The target was the large ribosomal subunit protein uL18 from the Patescibacteria group.

Target sequence: MIKVYKSTQQRRQIAVRAKIRKNSTLPRLSVHRSLKFIYAQIIDDKSGNTLAYAFGKDPVEVGQKIAKLSLDAKIKQVVFDRGPYKYHGRIKKLADSARESGLTL

Starting antibody Fv, numbered sequentially along each chain: VH: QVQLVQSGAEVKKPGSSVKVSCKASGGTSNNYFLHWVRQAPGQGLEWMGIIHIKEGVPYYNQRFKGRVTITADESTSTAYMELSSLRSEDTAVYYCAREGGGRGSSGGFGVWGQGTLVTVSS VL: DIVMTQTPLSLSVTPGQPASISCRSSQSVLDSDGDTRLHWYLQKPGQSPQLLIYEVSNRASGVPDRFSGSGSGTDFTLKISRVEAEDVGVYYCMQTDEETATFGQGTKLEIK

The two are predicted to dock like this:
């Protein structure tokens, strides 16, 4: 009980965020999922402010929405933060959709 | 150090409603999913529904459809669960729980509130 | 409607001995992302549940390595290699299909 153990997903998230810090001038596209839902937001890490967000059940639609909101705010390039999730399934579909909609990530 | 703090115990009569609050503290974001789970005395855990705190859009276990309302107030980082038309079998401890939060992971409920006992008796 | 069935419903273990808890789902808990959404919780007496294992075999932060999870398809197992006094409580498996979350009935672990 004294020994602290980090989860595999927590270790993955730590590694992803270390990589993101190398590109700290770009906003971050952060994604979360639960049950049938997926949520995306564009975060300015300097201010901690959310610059855009999109939510839904269809990762393709959410990717389209977040890309449009980002481009409308004059943000053309972001760093993709998949958090503790593997890059597959809904996470990958959202990222692919955002790229196809004009967002560089 | 995300913490979830719930409102205090309640005693209710059958046919009335109860509203339990769950306030998050110690986090930097309201971008998370929160679940409600109940536990009748001596019984197991029963999932009631989910809400995304920032979007405020709930989704319910069909077993509670029409009786449960889950809401969120993003500005106070507080979620609410209201159960109406109370019956004696609704006597339970009601928990809020979130995915992630320093101990959690994809799909796992990593942070739990302390629980709120709701007693329904005539 | 996925039913989660735990066995045994209670067990009594001498300190230092292993324990094993089974969880069986009525259907696959593999989600559309290819992840198996099966989790384990411990509820110690008088406490809220706490996450032990997520997605079959991953230990949550702060969980000792004497806890391990395994399984596939519909059959899953939580093992405690050496039971300690602080492991007393009720163990629950939970699935999160894309529609609902469903818990097993719980397994009460006691010390002999």
């Amino acid at each position: 009980m004294i020994k602290v153990y980090k989860s595999t997903q927590q270790r993955r998230q730590i590694a992803v965020r270390a990589k993101i810090r190398k590109n700290s001038t770009l906003p971050r596209l952060s994604v979360h999922r639960s049950l049938k839902f997926i949520y995306a937001q564009i975060i300015d890490d300097k201010s901690g402010n959310t610059l855009a967000y999109a939510f839904g059940k269809d990762p393709v639609e959410v990717g389209q929405k977040i890309a449009k909101l980002s481009l409308d705010a004059k943000i053309k390039q972001v760093v993709f933060d998949r958090g503790p999730y593997k890059y597959h399934g809904r996470i990958k579909k959202l990222a692919d959709s955002a790229r196809e909609s004009g967002l560089t990530l | 150090q995300v913490q979830l703090v719930q409102s205090g115990a309640e005693v209710k009569k059958p046919g009335s409603s109860v509203k339990v609050s769950c306030k998050a503290s110690g986090g930097t974001s309201n971008n998370y999913f929160l679940h409600w789970v109940r536990q009748a005395p001596g019984q197991g855990l029963e999932w009631m529904g989910i809400i995304h705190i920032k979007e405020g859009v709930p989704y319910y276990n069909q077993r509670f459809k029409g009786r449960v309302t889950i809401t969120a107030d993003e500005s106070t980082s507080t979620a609410y669960m209201e159960l109406s038309s109370l019956r004696s079998e609704d006597t339970a401890v009601y928990y809020c729980a979130r995915e992630g939060g320093g101990r959690g992971s994809s799909g796992g409920f990593g942070v739990w509130g302390q629980g709120t006992l709701v007693t329904v008796s005539s | 409607d996925i039913v989660m069935t735990q066995t045994p419903l209670s067990l009594s273990v001498t300190p230092g001995q292993p324990a094993s808890i089974s969880c069986r789902s009525s259907q696959s808990v593999l989600d559309s992302d290819g992840d198996t959404r099966l989790h384990w919780y411990l509820q110690k007496p008088g406490q809220s549940p706490q996450l032990l294992i997520y997605e079959v075999s991953n230990r949550a932060s702060g969980v000792p390595d004497r806890f391990s999870g395994s399984g596939s398809g519909t059959d899953f197992t939580l093992k405690i290699s050496r039971v300690e006094a602080e492991d007393v409580g009720v163990y629950y498996c939970m699935q999160t299909d894309e529609e609902t979350a469903t818990f097993g009935q719980g397994t009460k672990l006691e010390i002999k």

All structures and binding effects described here were computed, and none was measured experimentally.

## Variant 1: heavy 31

Changing heavy asparagine 31 to leucine left predicted affinity about the same. This CDR-H1 asparagine had hydrogen-bonded to target His32 and Gln41, whereas leucine made no lasting contact. The pose shifted and heavy Tyr32 settled against target His32 and Tyr39, perhaps compensating. The parent sequence was kept.

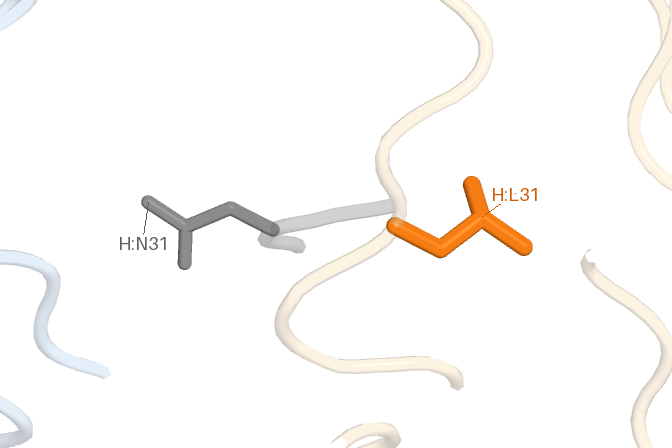
Heavy asparagine 31 (gray, overlaid on the new pose) to leucine (orange), with no target residue (blue elsewhere) close enough to draw. Here and below, any dashes link polar atoms that lie close in one sampled model; some don't hold up in repeat predictions, and the text doesn't count them.

## Variant 2: heavy 102, light 55

Heavy glycine 102 to leucine with light glutamate 55 to tyrosine was computed to be unfavorable. The glycine had grazed target Gln10, and the glutamate had formed a salt bridge with target Arg33. Removing that charge may have mattered, but no reliable pose emerged, and neither substitution was retained.

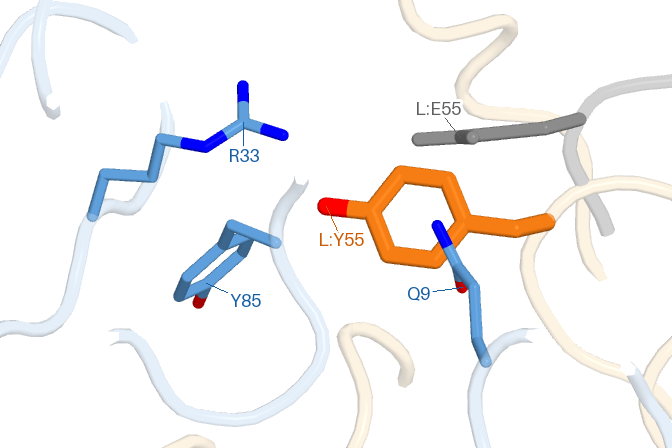
Light glutamate 55 to tyrosine, with target Gln9, Arg33 and Tyr85.

## Variant 3: heavy 31, light 60

Heavy asparagine 31 to proline with light alanine 60 to leucine left the modelled interaction essentially unchanged. Proline replaced the asparagine's hydrogen bonds with packing against target Tyr39 and Gln41, again suggesting those bonds were dispensable. Leucine lost a faint contact with target Tyr5. The parent sequence stood.

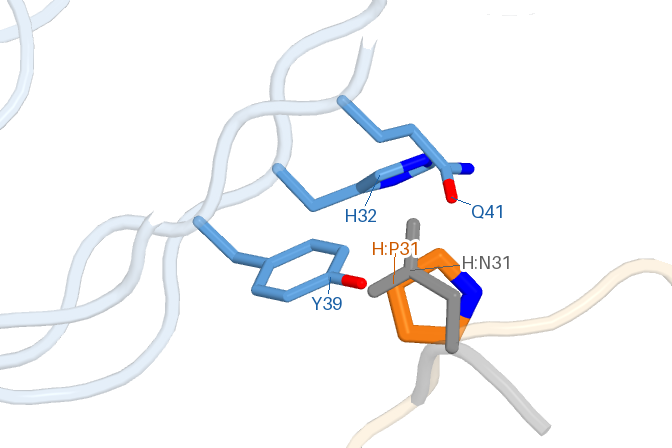
Heavy asparagine 31 to proline, with target His32, Tyr39 and Gln41.

## Variant 4: light 58

With light asparagine 58 to tyrosine, predicted affinity held steady. This CDR-L2 position had made no stable contact, and even tyrosine only brushed target Lys86, probably too lightly to matter. It was not kept.

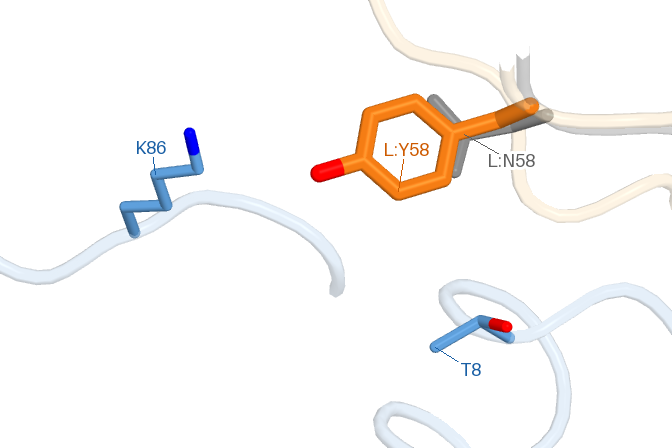
Light asparagine 58 to tyrosine, with target Thr8 and Lys86.

## Variant 5: heavy 52

Heavy histidine 52 to phenylalanine was predicted to strengthen binding. The CDR-H2 histidine had rested on target Tyr39 and Phe55, while phenylalanine lay against target His32, Tyr39 and Gln41. Nearby, heavy Lys54 and Glu55 gained hydrogen bonds to the target's Gly48 backbone and Thr50, respectively. A nonpolar ring plausibly suited this aromatic surface better. This became the parent sequence.

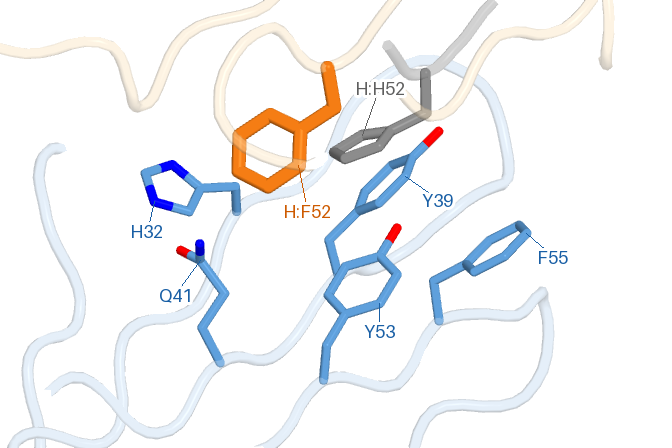
Heavy histidine 52 to phenylalanine, with target His32, Tyr39, Gln41 and Phe55.

## Variant 6: light 35 and 100

Light aspartate 35 to lysine with light threonine 100 to glycine gave lower predicted affinity and was dropped. The CDR-L1 aspartate had paired with target Arg33, but lysine lay against target Pro84 and Tyr85 in a shifted pose. Light position 100 skimmed target Leu35 either way. Charge reversal was a plausible cause, though it was not tested alone.

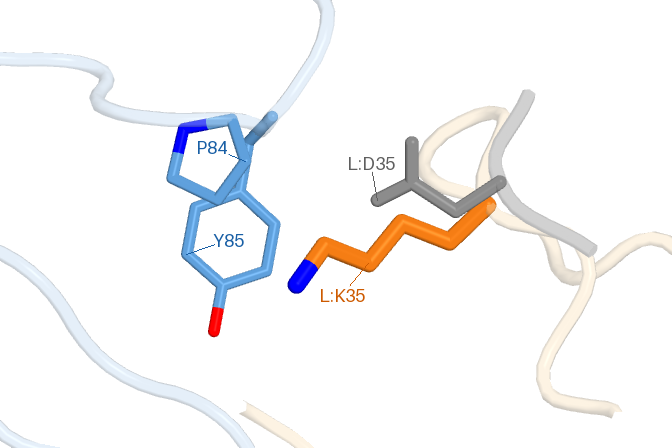
Light aspartate 35 to lysine, overlaid on the new pose, with target Pro84 and Tyr85.

## Variant 7: heavy 101

After heavy glycine 101 to threonine, the modelled interaction got weaker. The CDR-H3 glycine had no consistent partner, and threonine just reached target Pro84 and Tyr85. Heavy Asn31, Phe52 and Lys54 each lost contacts, suggesting that the added side chain disturbed the fit elsewhere. The parent sequence was unchanged.

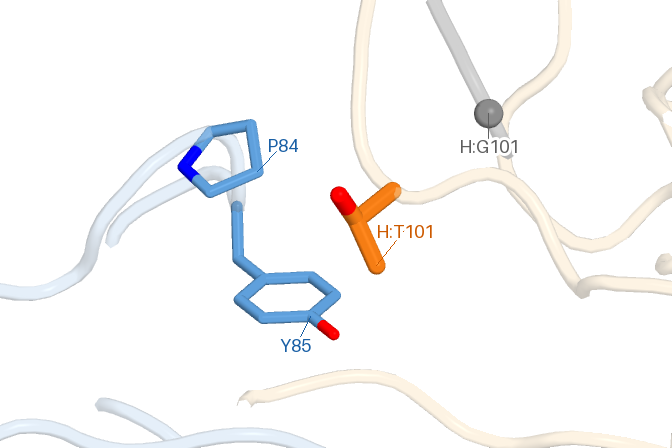
Heavy glycine 101 to threonine, overlaid on the new pose, with target Pro84 and Tyr85.

## Variant 8: heavy 50 and 55

Heavy isoleucine 50 to lysine with heavy glutamate 55 to tyrosine was predicted to weaken binding greatly and was discarded. Isoleucine had packed against target Leu35, and glutamate had hydrogen-bonded to target Gln41 and Thr50. A charge beside leucine or the loss of those bonds could have been costly, but there was no dependable pose to check.

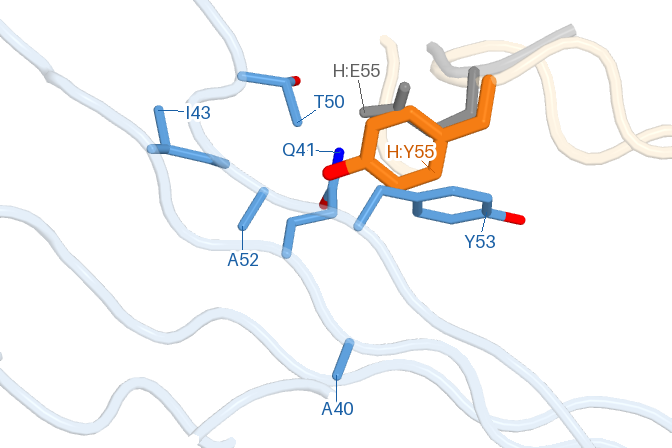
Heavy glutamate 55 to tyrosine, overlaid on the parent's pose, with target Gln41, Thr50 and Tyr53.

## Variant 9: heavy 33

With heavy phenylalanine 33 to tyrosine, predicted affinity fell sharply. The CDR-H1 ring had nestled among target His32, Arg33, Ser34 and Tyr39. The variant could not be placed with confidence, perhaps because that site had no room for a hydroxyl. Phenylalanine stayed.

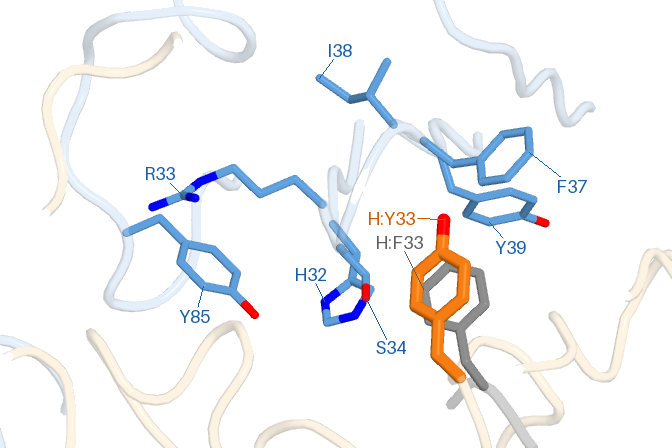
Heavy phenylalanine 33 to tyrosine, with target His32, Arg33, Ser34 and Tyr39.

## Variant 10: light 37

Light arginine 37 to tryptophan was computed to be unfavorable. Although close to the like charges of target Arg33 and Arg90, this arginine had hydrogen-bonded to the target's Leu35 backbone. Tryptophan leaned on target Arg33 and Tyr85 instead, and the pose moved. The disruption apparently outweighed any relief from repulsion, and arginine remained.

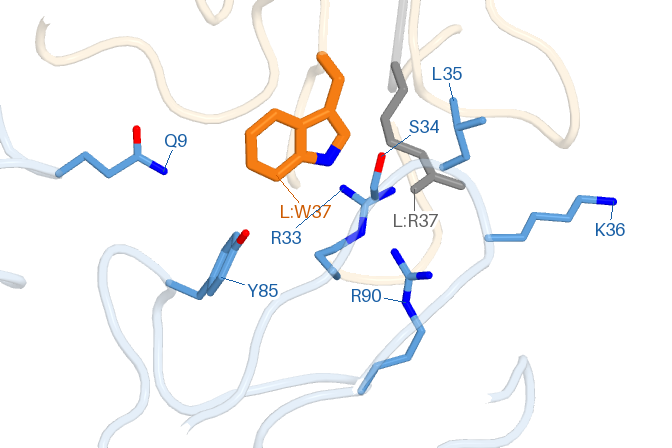
Light arginine 37 to tryptophan, with target Arg33, Leu35, Tyr85 and Arg90.

## Variant 11: heavy 52

For heavy phenylalanine 52 to tyrosine, predicted affinity was lower. The ring left target His32 and Gln41 and sat on target Tyr39 and Phe55, as histidine had. Both polar rings thus seemed less suitable than phenylalanine, which was retained.

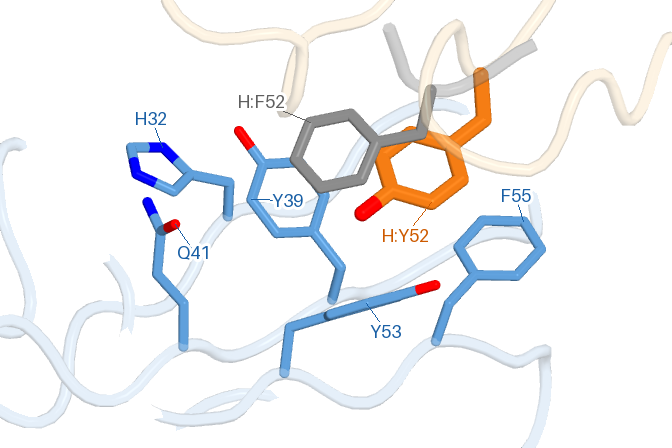
Heavy phenylalanine 52 to tyrosine, with target His32, Tyr39, Gln41 and Phe55.

## Variant 12: heavy 33, light 96

Heavy phenylalanine 33 to aspartate with light threonine 96 to methionine made the modelled interaction much weaker. In a shifted pose, aspartate exchanged the ring's broad packing for hydrogen bonds to target His32 and Ser34. Methionine, like threonine, touched target Leu35. The missing ring was the likelier cause, although the effects were not separated. Neither substitution was kept.

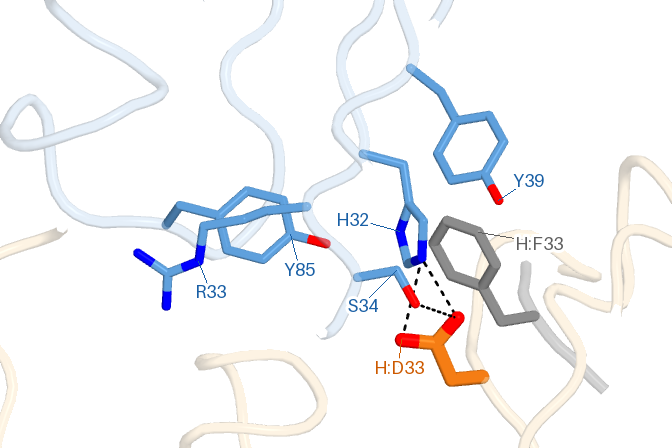
Heavy phenylalanine 33 to aspartate, with target His32, Arg33, Ser34 and Tyr39.

## Variant 13: light 97

With light aspartate 97 to threonine, predicted affinity rose. The CDR-L3 aspartate had grazed target Lys36, and threonine lightly touched both it and target Leu35. Light Glu99 also gained packing against target Phe37. These small differences did not clearly explain the gain. The variant became the parent sequence.

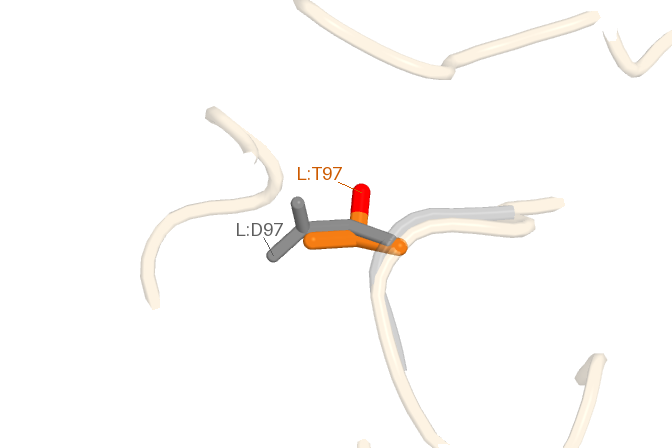
Light aspartate 97 to threonine, with no target residue close enough to draw.

## Variant 14: heavy 31, light 99

Heavy asparagine 31 to threonine with light glutamate 99 to aspartate was predicted to weaken binding. Threonine lost the contacts with target His32 and Gln41. The shorter acid kept a salt bridge to target Lys57 but no longer packed against target Lys36 and Phe37. Either loss could have contributed, and the pair was dropped.

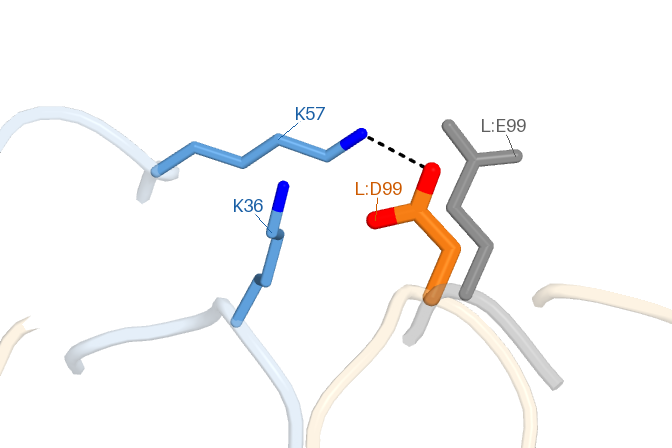
Light glutamate 99 to aspartate, overlaid on the new pose, with target Lys36 and Lys57.

## Variant 15: heavy 31 and 55

When heavy asparagine 31 to histidine accompanied heavy glutamate 55 to valine, predicted affinity fell. Histidine lay against target His32 and Ile43, and valine against target Gln41 and Tyr53. This packing may not have repaid the hydrogen bonds lost to target Gln41 and Thr50. The parent sequence stood.

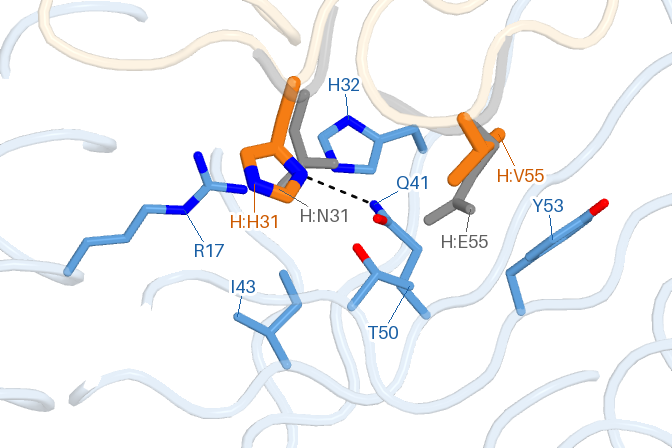
Heavy asparagine 31 to histidine and glutamate 55 to valine, overlaid on the new pose, with target His32, Gln41, Ile43 and Tyr53.

## Variant 16: heavy 31 and 101

Heavy asparagine 31 to phenylalanine with heavy glycine 101 to threonine was computed to be favorable. Where asparagine had met target His32 and Gln41, phenylalanine spread across target Tyr39, Gln41, Thr50 and Tyr53, its backbone hydrogen-bonding to Tyr39. The pose shifted, and threonine packed against target His32 where glycine had lacked a partner.

Threonine alone had been unfavorable in an earlier parent sequence, which pointed toward the new ring as the source of the gain. However, threonine now sat differently, so the two may have cooperated. Both entered the parent sequence.

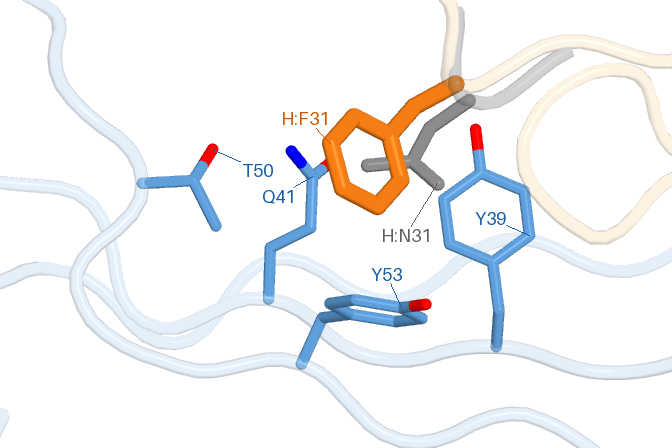
Heavy asparagine 31 to phenylalanine, overlaid on the new pose, with target Tyr39, Gln41, Thr50 and Tyr53.

## Variant 17: heavy 33, light 35

Heavy phenylalanine 33 to valine with light aspartate 35 to asparagine gave far lower predicted affinity. The ring had covered target Arg33, Ser34, Phe37 and Tyr39, but valine scarcely reached Ser34. Neutral asparagine lost the salt bridge to target Arg33, and the pose moved. Lost packing and lost charge may both have mattered, and neither substitution was kept.

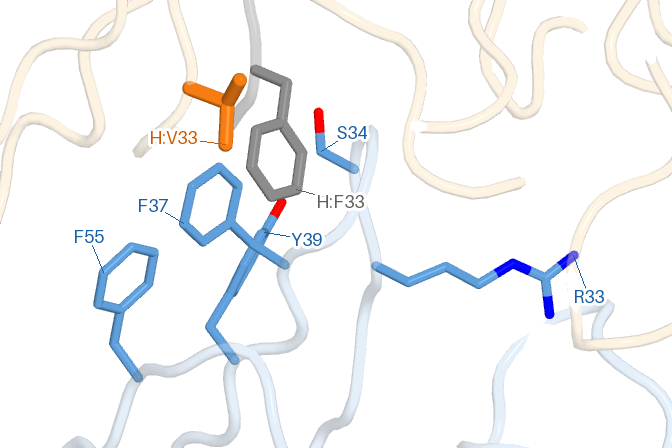
Heavy phenylalanine 33 to valine, with target Arg33, Ser34, Phe37 and Tyr39.

## What the predictions favored

Variant 16 was the best design, with far higher predicted affinity than the start. It carried heavy Phe31, Phe52 and Thr101, together with light Thr97.

Final sequence: VH: QVQLVQSGAEVKKPGSSVKVSCKASGGTSNFYFLHWVRQAPGQGLEWMGIIFIKEGVPYYNQRFKGRVTITADESTSTAYMELSSLRSEDTAVYYCAREGTGRGSSGGFGVWGQGTLVTVSS VL: DIVMTQTPLSLSVTPGQPASISCRSSQSVLDSDGDTRLHWYLQKPGQSPQLLIYEVSNRASGVPDRFSGSGSGTDFTLKISRVEAEDVGVYYCMQTTEETATFGQGTKLEIK

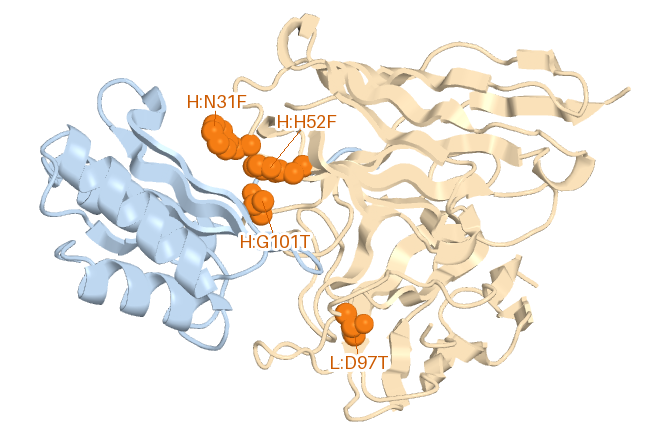
The final complex, with the target pale blue, the binder pale orange and the substituted side chains as orange spheres.

The predictions favored nonpolar rings at heavy 31, 33 and 52, covering the target strands around Phe37, Tyr39, Tyr53 and Phe55. Heavy Ile50 added hydrophobic packing against target Leu35, and heavy Glu55 supplied hydrogen bonding. Threonine was preferred at light 97, and at heavy 101 only alongside heavy Phe31. The target's basic residues were matched by acids: light Asp31, Asp33 and Asp35 paired with target Arg33, light Asp33 also with target Arg90, and light Glu99 with target Lys36.

The models argued most strongly against replacing heavy Phe33, even with tyrosine. They also disfavored polar rings at heavy 52, tryptophan at light 37, and the combinations that removed an acid facing target Arg33, replaced heavy Glu55 or put a charge at heavy 50.